The chemical problem on this face of RNA polymerase sigma-70 from Bacteroidota is a mixed surface, where aliphatic and aromatic side chains lie beside acidic and basic ones. A binder has to cover the greasy parts without leaving nearby charges and backbone groups short of partners. Every structure here is a model, so read each effect on binding as a prediction, not a measurement.

The target sequence is: MEGCIRKESKAQETLYKAYFGYALSVALLYSNSRDEAVETVDDSFMKVFSEIARFNPAQSFKGWLRKIVINTAIDRIRRNSRNRLLQEELPDWIPNDTPGVESSLSAGEIAAMLGNLPHIHKTVFCLFDIEGYSHEEISKKLKIPESTSRVYLTRARKRMRELYEYNFNHKPGRS

The starting design, a 65-residue minibinder, is: MISVEEYIEEKKKEFEKLQKEGVNKLTAGLIFFTIQALGEFSEEEAEEAFKELRKLYKSFIFKEE

Here is the predicted structure of the unmutated complex.
């Protein structure tokens, strides 16, 4: 009995280490800080370990894990009233340390760019344009009207276009 | 200025390279290419590009491997 428990713990550790970077890259899109994203990943793996016996191996494990991470991040927003209050927090942070286009990509650099959006606008942008959820699905996840989801998306896209032009559309010799 | 179709063919090659570097690089690529498409295309073309980028990404990351 104890040997089986120890083997399960090593298997859990192996699984966590194998997918931590992927899970963190997803969680960063829906979190206000790296520390919050790590907490989301850890909570997500608790759900993975409790539910993995019911995982259908005909499905993508990465896809399944991704949904758990996203839903965990959203659930943390719902449970934490302080996060709801912070959804109106204006970004005063500029991605000054973002390298030019065609530099190496990292999830942290992309999260930094997205950090220029209010949290709720960022969340709607990621759910709709990145993940492909419908406005109806976003409405249910965030407990906001569909019309509000559409407005948040429009605002997020406008801001991201502005940030892209500032940071990535600088082409030498095109003045 | 290139078409959405040409853009997607370029990003397929980029995803192939990113896949070799790791799954977190694929995710970063999807996000960056989505933002790039948003900045480079009209709204209609950008939405088309988003759908195609997601299809590519899923083919590299969610498909049984």
């Amino acid at each position: 009995m104890e040997g089986c428990i120890r083997k399960e713990s090593k298997a859990q550790e192996t699984l966590y280490k194998a997918y931590f970077g992927y899970a963190l890259s997803v969680a960063l899109l829906y979190s206000n800080s790296r520390d919050e994203a790590v907490e989301t990943v850890d909570d997500s793996f608790m759900k993975v370990f409790s539910e993995i016996a019911r995982f259908n191996p005909a499905q993508s494990f990465k896809g399944w894990l991704r949904k758990i991470v996203i839903n965990t991040a959203i659930d943390r927003i719902r449970r934490n009233s302080r996060n709801r209050l912070l959804q109106e927090e204006l970004p005063d942070w500029i991605p000054n340390d973002t390298p030019g286009v065609e530099s190496s990509l990292s999830a942290g650099e992309i999260a930094a760019m997205l950090g220029n959006l209010p949290h709720i606008h960022k969340t709607v942008f990621c759910l709709f344009d990145i993940e492909g959820y419908s406005h109806e699905e976003i409405s249910k996840k965030l407990k906001i009207p569909e019309s509000t989801s559409r407005v948040y998306l429009t605002r997020a896209r406008k801001r991201m276009r502005e940030l892209y032009e500032y940071n990535f559309n600088h082409k030498p010799g095109r003045s | 200025m290139i078409s959405v179709e040409e853009y997607i063919e370029e990003k397929k090659k980029e995803f192939e390279k990113l896949q070799k570097e790791g799954v977190n690089k694929l995710t970063a690529g999807l996000i960056f290419f989505t933002i790039q498409a948003l900045g480079e295309f009209s709204e209609e073309e950008a939405e088309e590009a988003f759908k195609e980028l997601r299809k590519l990404y899923k083919s590299f990351i969610f498909k049984e491997e």

The binder meets the target mainly through its second and third helices. Edits always refer to the binder, and each mutant is built on the working design, the best one so far.

We begin with R54N, in helix 3. The arginine lies against target I130, E131 and G132 and hydrogen-bonds to the backbone of D129. For the R54N variant, the predicted binding affinity declines sharply, so the starting design stays. Asparagine finds a hydrogen bond to the target's I130 backbone, but the pose shifts, and binder T27 and T34 lose their contacts. The shorter side chain probably cannot cover this stretch as arginine does.

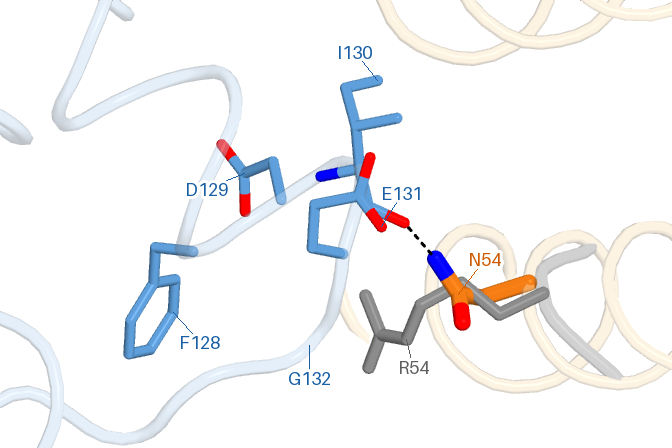
R54N beside target F128 to G132, with the old side chain gray, the new one orange and target residues blue. The close-ups each come from a single predicted structure, whose polar contacts are dashed; a bond that most other predictions lack is treated as absent in the text.

T34V+R54Y changes the same arginine along with a helix 2 threonine that rests on target I130. Following these edits, the target is expected to be bound far worse than by the working design. The model settles on no reliable pose, so there are no new contacts to interpret. Losing the arginine is a plausible cause, though T34V may contribute.

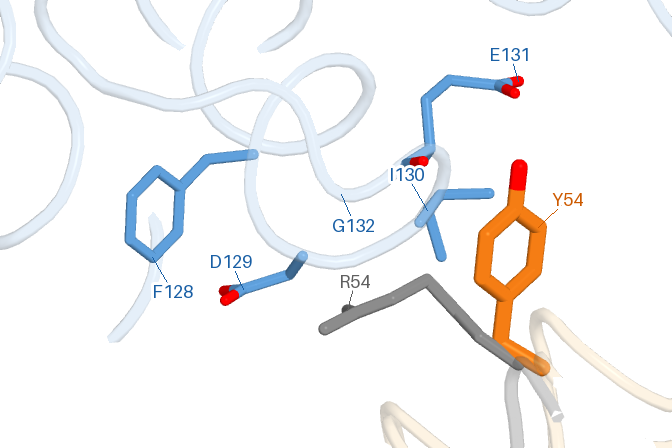
R54Y near target F128 to G132, with the mutant laid onto the earlier design's pose.

N24F replaces a helix 2 asparagine that touches target G21. In terms of binding the target, N24F presumably makes the binder superior to the working design, and it is carried forward. The phenylalanine lies on target S25 and L28, and the pose shifts. Binder I31 trades target L29 for F125, T27 moves from S25 to L29, and K25 reaches A107, while T34 leaves I130. The gain may owe as much to this reseating as to the ring itself.

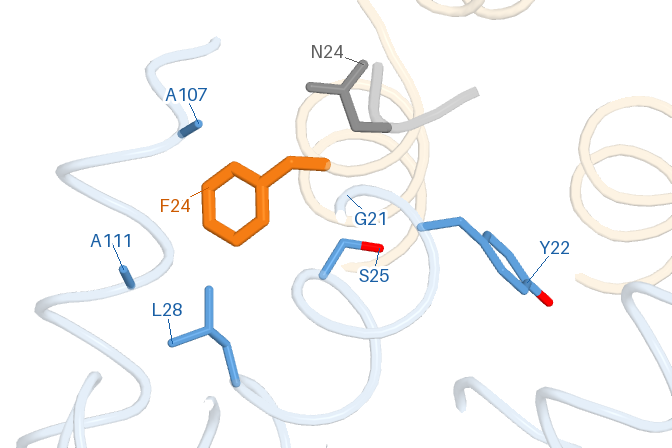
N24F with target G21, Y22, S25, L28, A107 and A111.

F32E+F62L exchanges two aromatics. In helix 2, F32 sits against target L105, I110, Y164 and F168; in helix 3, F62 touches target K62, G63 and R66. For this variant the computed affinity improves, and both edits join the working design. The glutamate lies along target S104, I110 and Y164 and hydrogen-bonds to Y164 and the L105 backbone, while the leucine keeps K62 and G63. Binder Q36 and K63 gain hydrogen bonds too. A better polar fit is conceivable, but the edits arrive together and neither can claim the credit.

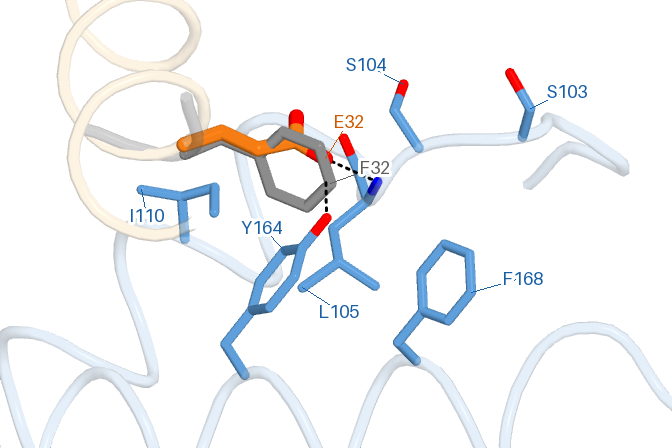
F32E among target S103, S104, L105, I110, Y164 and F168.

Next comes F24E+E47K. In the working design, F24 now spreads over target S25, L28, W93, I94 and P95, and E47 in helix 3 forms a salt bridge with target R157. Following this pair, the target should be bound about as well as before in the model, and the working design is unchanged. E24 only grazes target A107, and K47 has no lasting partner. The contacts do not explain why such losses cost so little, but they argue against either the ring or the salt bridge being essential.

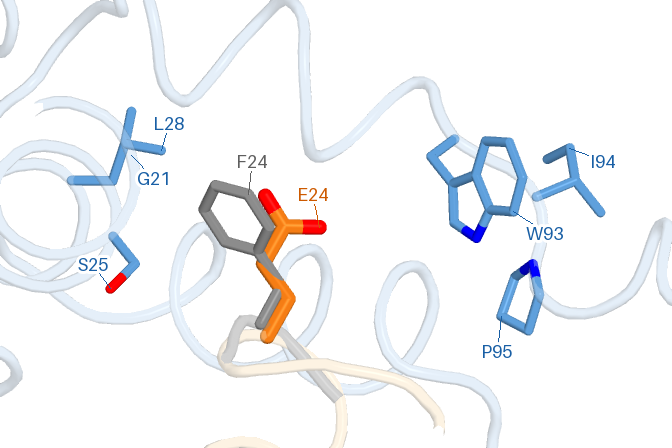
F24E with target G21, S25, L28, W93, I94 and P95.

V23P+F24M alters that phenylalanine and the adjacent valine, which touches target S25. For predicted binding, the pair leaves the binder on par with the working design and is not kept. Proline contacts target Y22 and S25, while methionine holds S25 and L28 but lets go of W93 to P95. That loop contact again looks dispensable, and proline is probably tolerated because it falls near the start of the helix.

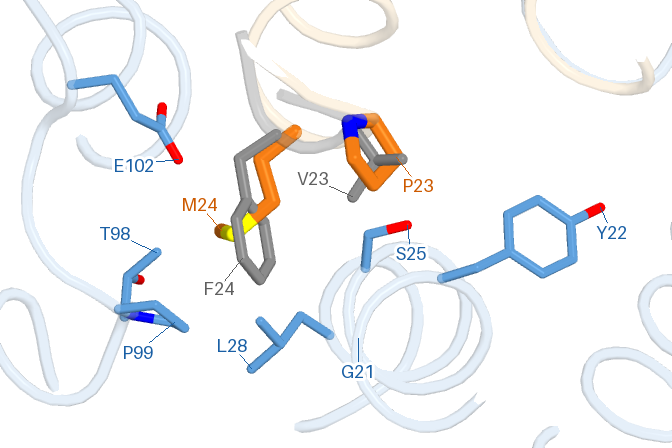
V23P+F24M with target G21, Y22, S25, L28, T98, P99 and E102.

K58F replaces a helix 3 lysine that hydrogen-bonds to the backbone of target E131. The modelled affinity of this variant holds steady, so the lysine stays. The ring settles against target R66 and E131, and binder K25 pairs with target D97. Meanwhile binder R54 loses the salt bridge it has by now formed with D129, and Y57 no longer rests on R66. Gains and losses may simply cancel.

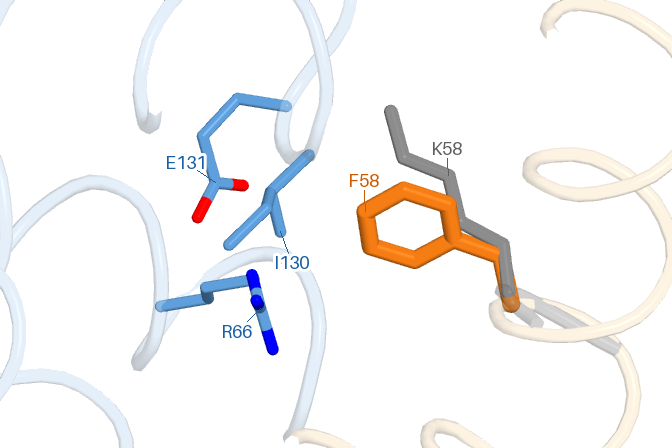
K58F near target R66, I130 and E131.

Q36M changes a helix 2 glutamine that both leans on target Y164 and hydrogen-bonds to it. Following Q36M, the target is predicted to be bound as well as by the working design, which we retain. Methionine preserves the contact with the tyrosine without the hydrogen bond, suggesting that the bond adds little.

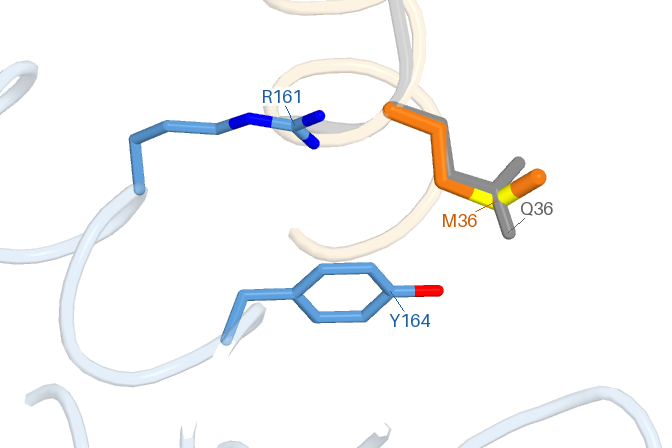
Q36M beside target R161 and Y164.

In A28L+R54V, the helix 2 alanine faces target A107 and I110, and the arginine lies across D129, I130 and G132, with its salt bridge to D129. These edits presumably make the binder inferior to the working design, and they are dropped. Leucine adds target A111, but valine only brushes D129 to G132, and binder I61 leaves target Y22. Valine lacks both the reach and the charge of arginine, a likely explanation, although the bulkier residue at 28 could share the blame.

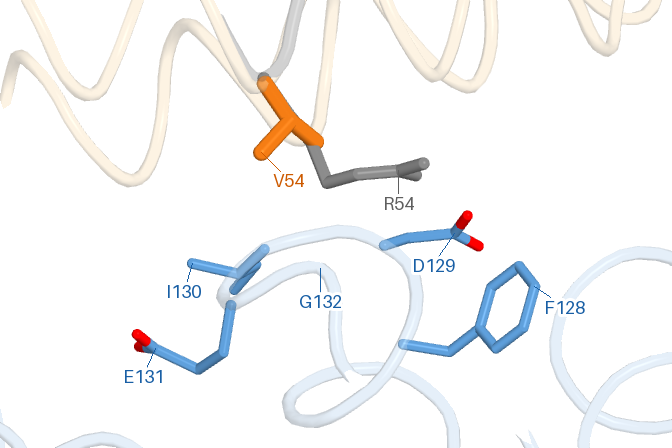
R54V beside target F128 to G132.

E32L swaps the glutamate that touches target S104, I110 and Y164 and hydrogen-bonds to L105 and Y164. For E32L, the predicted affinity is essentially unchanged, and glutamate remains. Leucine fits against target L105, I110 and Y164 with no hydrogen bonds. Either chemistry seems to serve, so the earlier gain from F32E+F62L cannot simply be assigned to the carboxylate.

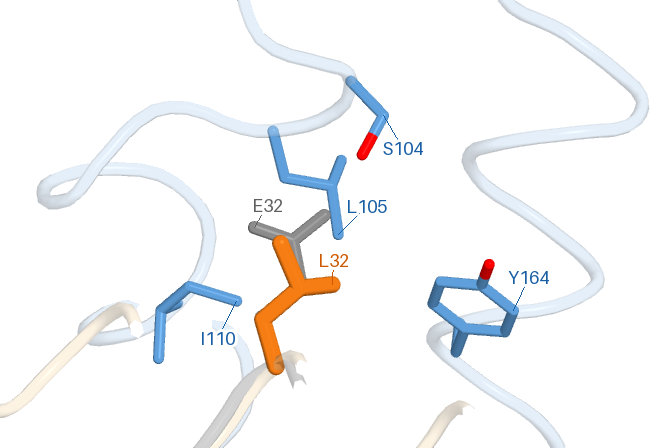
E32L with target S104, L105, I110 and Y164.

R54K+E64F changes the arginine paired with target D129 and a glutamate in the binder's tail that hydrogen-bonds to target Y19 and the K62 backbone. Following these edits, the target is expected to be bound worse than by the working design, so neither is kept. Lysine touches D129 and bonds to the target's F128 backbone, but makes no salt bridge. F64 finds no stable partner, and binder I61 and K63 lose their backbone bonds to target K62. Positive charge alone may not replace arginine, but the detached tail could equally account for the decline.

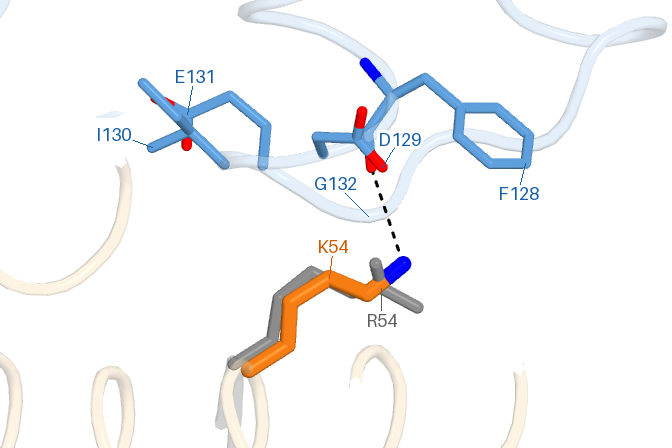
R54K beside target F128 to G132.

F24Y adds a hydroxyl to the ring lying on target S25, L28 and W93 to P95. In the model it leaves the binder level with the working design, and phenylalanine stays. Tyrosine touches the same residues, so the hydroxyl appears to be accommodated without benefit.

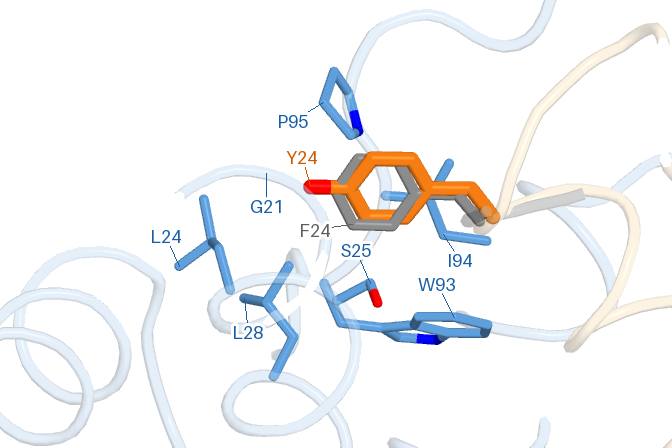
F24Y with target G21, L24, S25, L28, W93, I94 and P95.

I35V+L38M sits toward the end of helix 2. I35 nestles against target M160, R161 and Y164, with a backbone hydrogen bond to R161, and L38 touches R157. For this variant the computed affinity holds steady, and the working design stands. Both new side chains keep their neighbours, the backbone bond to R161 passes to M38, and binder E32 loses its bond to Y164. This patch apparently accepts modest changes in hydrophobic shape.

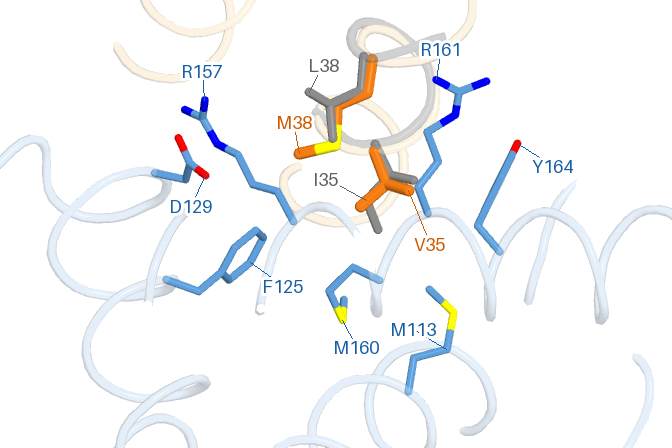
I35V+L38M with target M113, F125, D129, R157, M160, R161 and Y164.

I31V+Y57R edits both helices. I31 reaches into the cluster of target I110, L114, F125 and I130, while Y57 lies on target R66 and hydrogen-bonds to it. Following these edits, the target is predicted to be bound far worse than by the working design, and both are discarded. Valine retains only I110. The new arginine gains a salt bridge to target E131 and a bond to the I130 backbone, but brings its positive charge close to R66, and binder K58 loses its bond to E131. An underfilled pocket and charge repulsion are both credible causes, and this mutant cannot separate them.

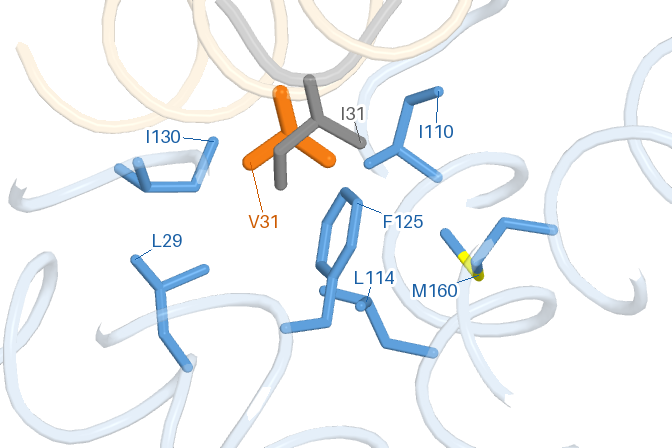
I31V with target L29, I110, L114, F125, I130 and M160.

F24Y+Q36D revisits the ring on target S25, L28 and W93 to P95, and the glutamine bonded to Y164. The pair presumably makes the binder no better or worse than the working design, and is not adopted. Tyrosine here keeps just S25 and L28. Aspartate still touches Y164, but neither it nor binder E32 hydrogen-bonds there, another hint that those bonds are optional.

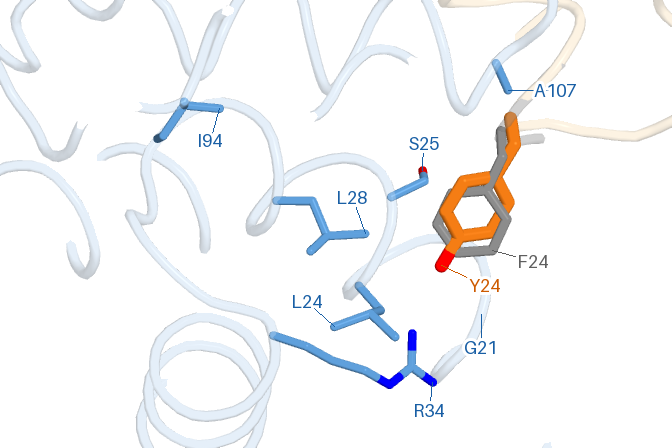
F24Y with target G21, L24, S25, L28, R34, I94 and A107.

K25R+R54P replaces a helix 2 lysine that skims target A107 and the arginine lying across D129, I130 and G132. For this variant the predicted affinity falls steeply, and the working design stays. No trustworthy pose emerges, so any explanation is tentative. Proline removes the long charged side chain and may distort helix 3, which makes it a likelier culprit than the conservative K25R.

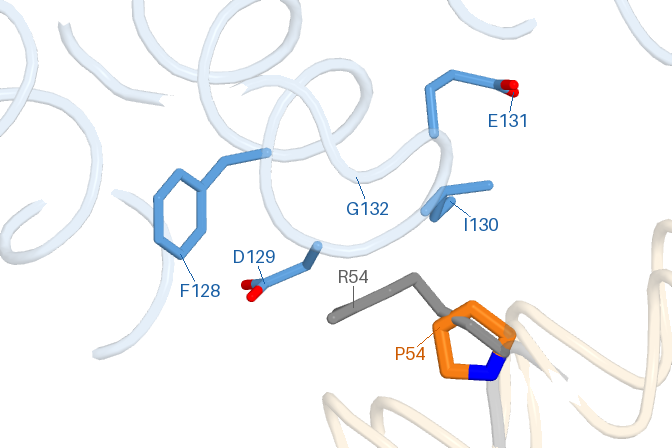
R54P near target F128 to G132.

The best design overall is N24F+F32E+F62L, which has a confidently modelled interface and is predicted to bind far better than the start.

Its sequence is: MISVEEYIEEKKKEFEKLQKEGVFKLTAGLIEFTIQALGEFSEEEAEEAFKELRKLYKSFILKEE

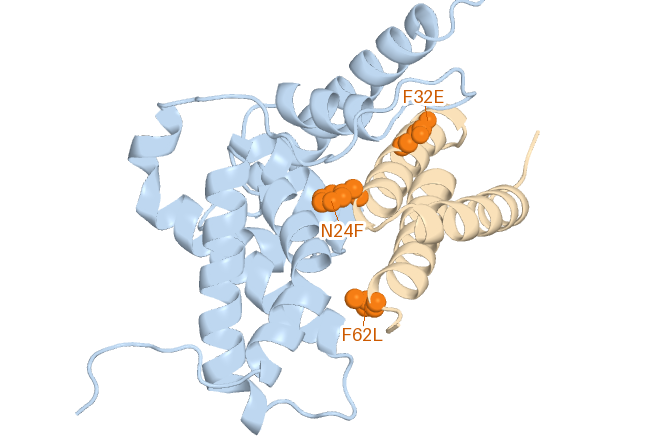
The final complex, with the target pale blue, the binder pale orange and the side chains that differ from the start as orange spheres.

For this target, the predictions favor arginine at binder position 54, lying across target D129 to G132. Every mutant lacking it fares worse, though only R54N tests it alone. They also favor keeping I31 in the hydrophobic cluster around target F125 and I130, together with Y57 against target R66, so avoid the combination of a smaller side chain at 31 and a positive charge at 57. Hydrophobic residues at binder 35 and 38 suit the target's R157 to Y164 stretch, with some freedom of shape.

At binder 24, phenylalanine is preferred to the original asparagine, but once the pose has shifted, tyrosine does as well, as do methionine and glutamate in paired edits. Glutamate or leucine serves at 32 alongside L62, and positions 36, 47 and 58 look permissive. The models give little reason to chase hydrogen bonds to target Y164, and more reason to preserve the side chains that gather around target I130.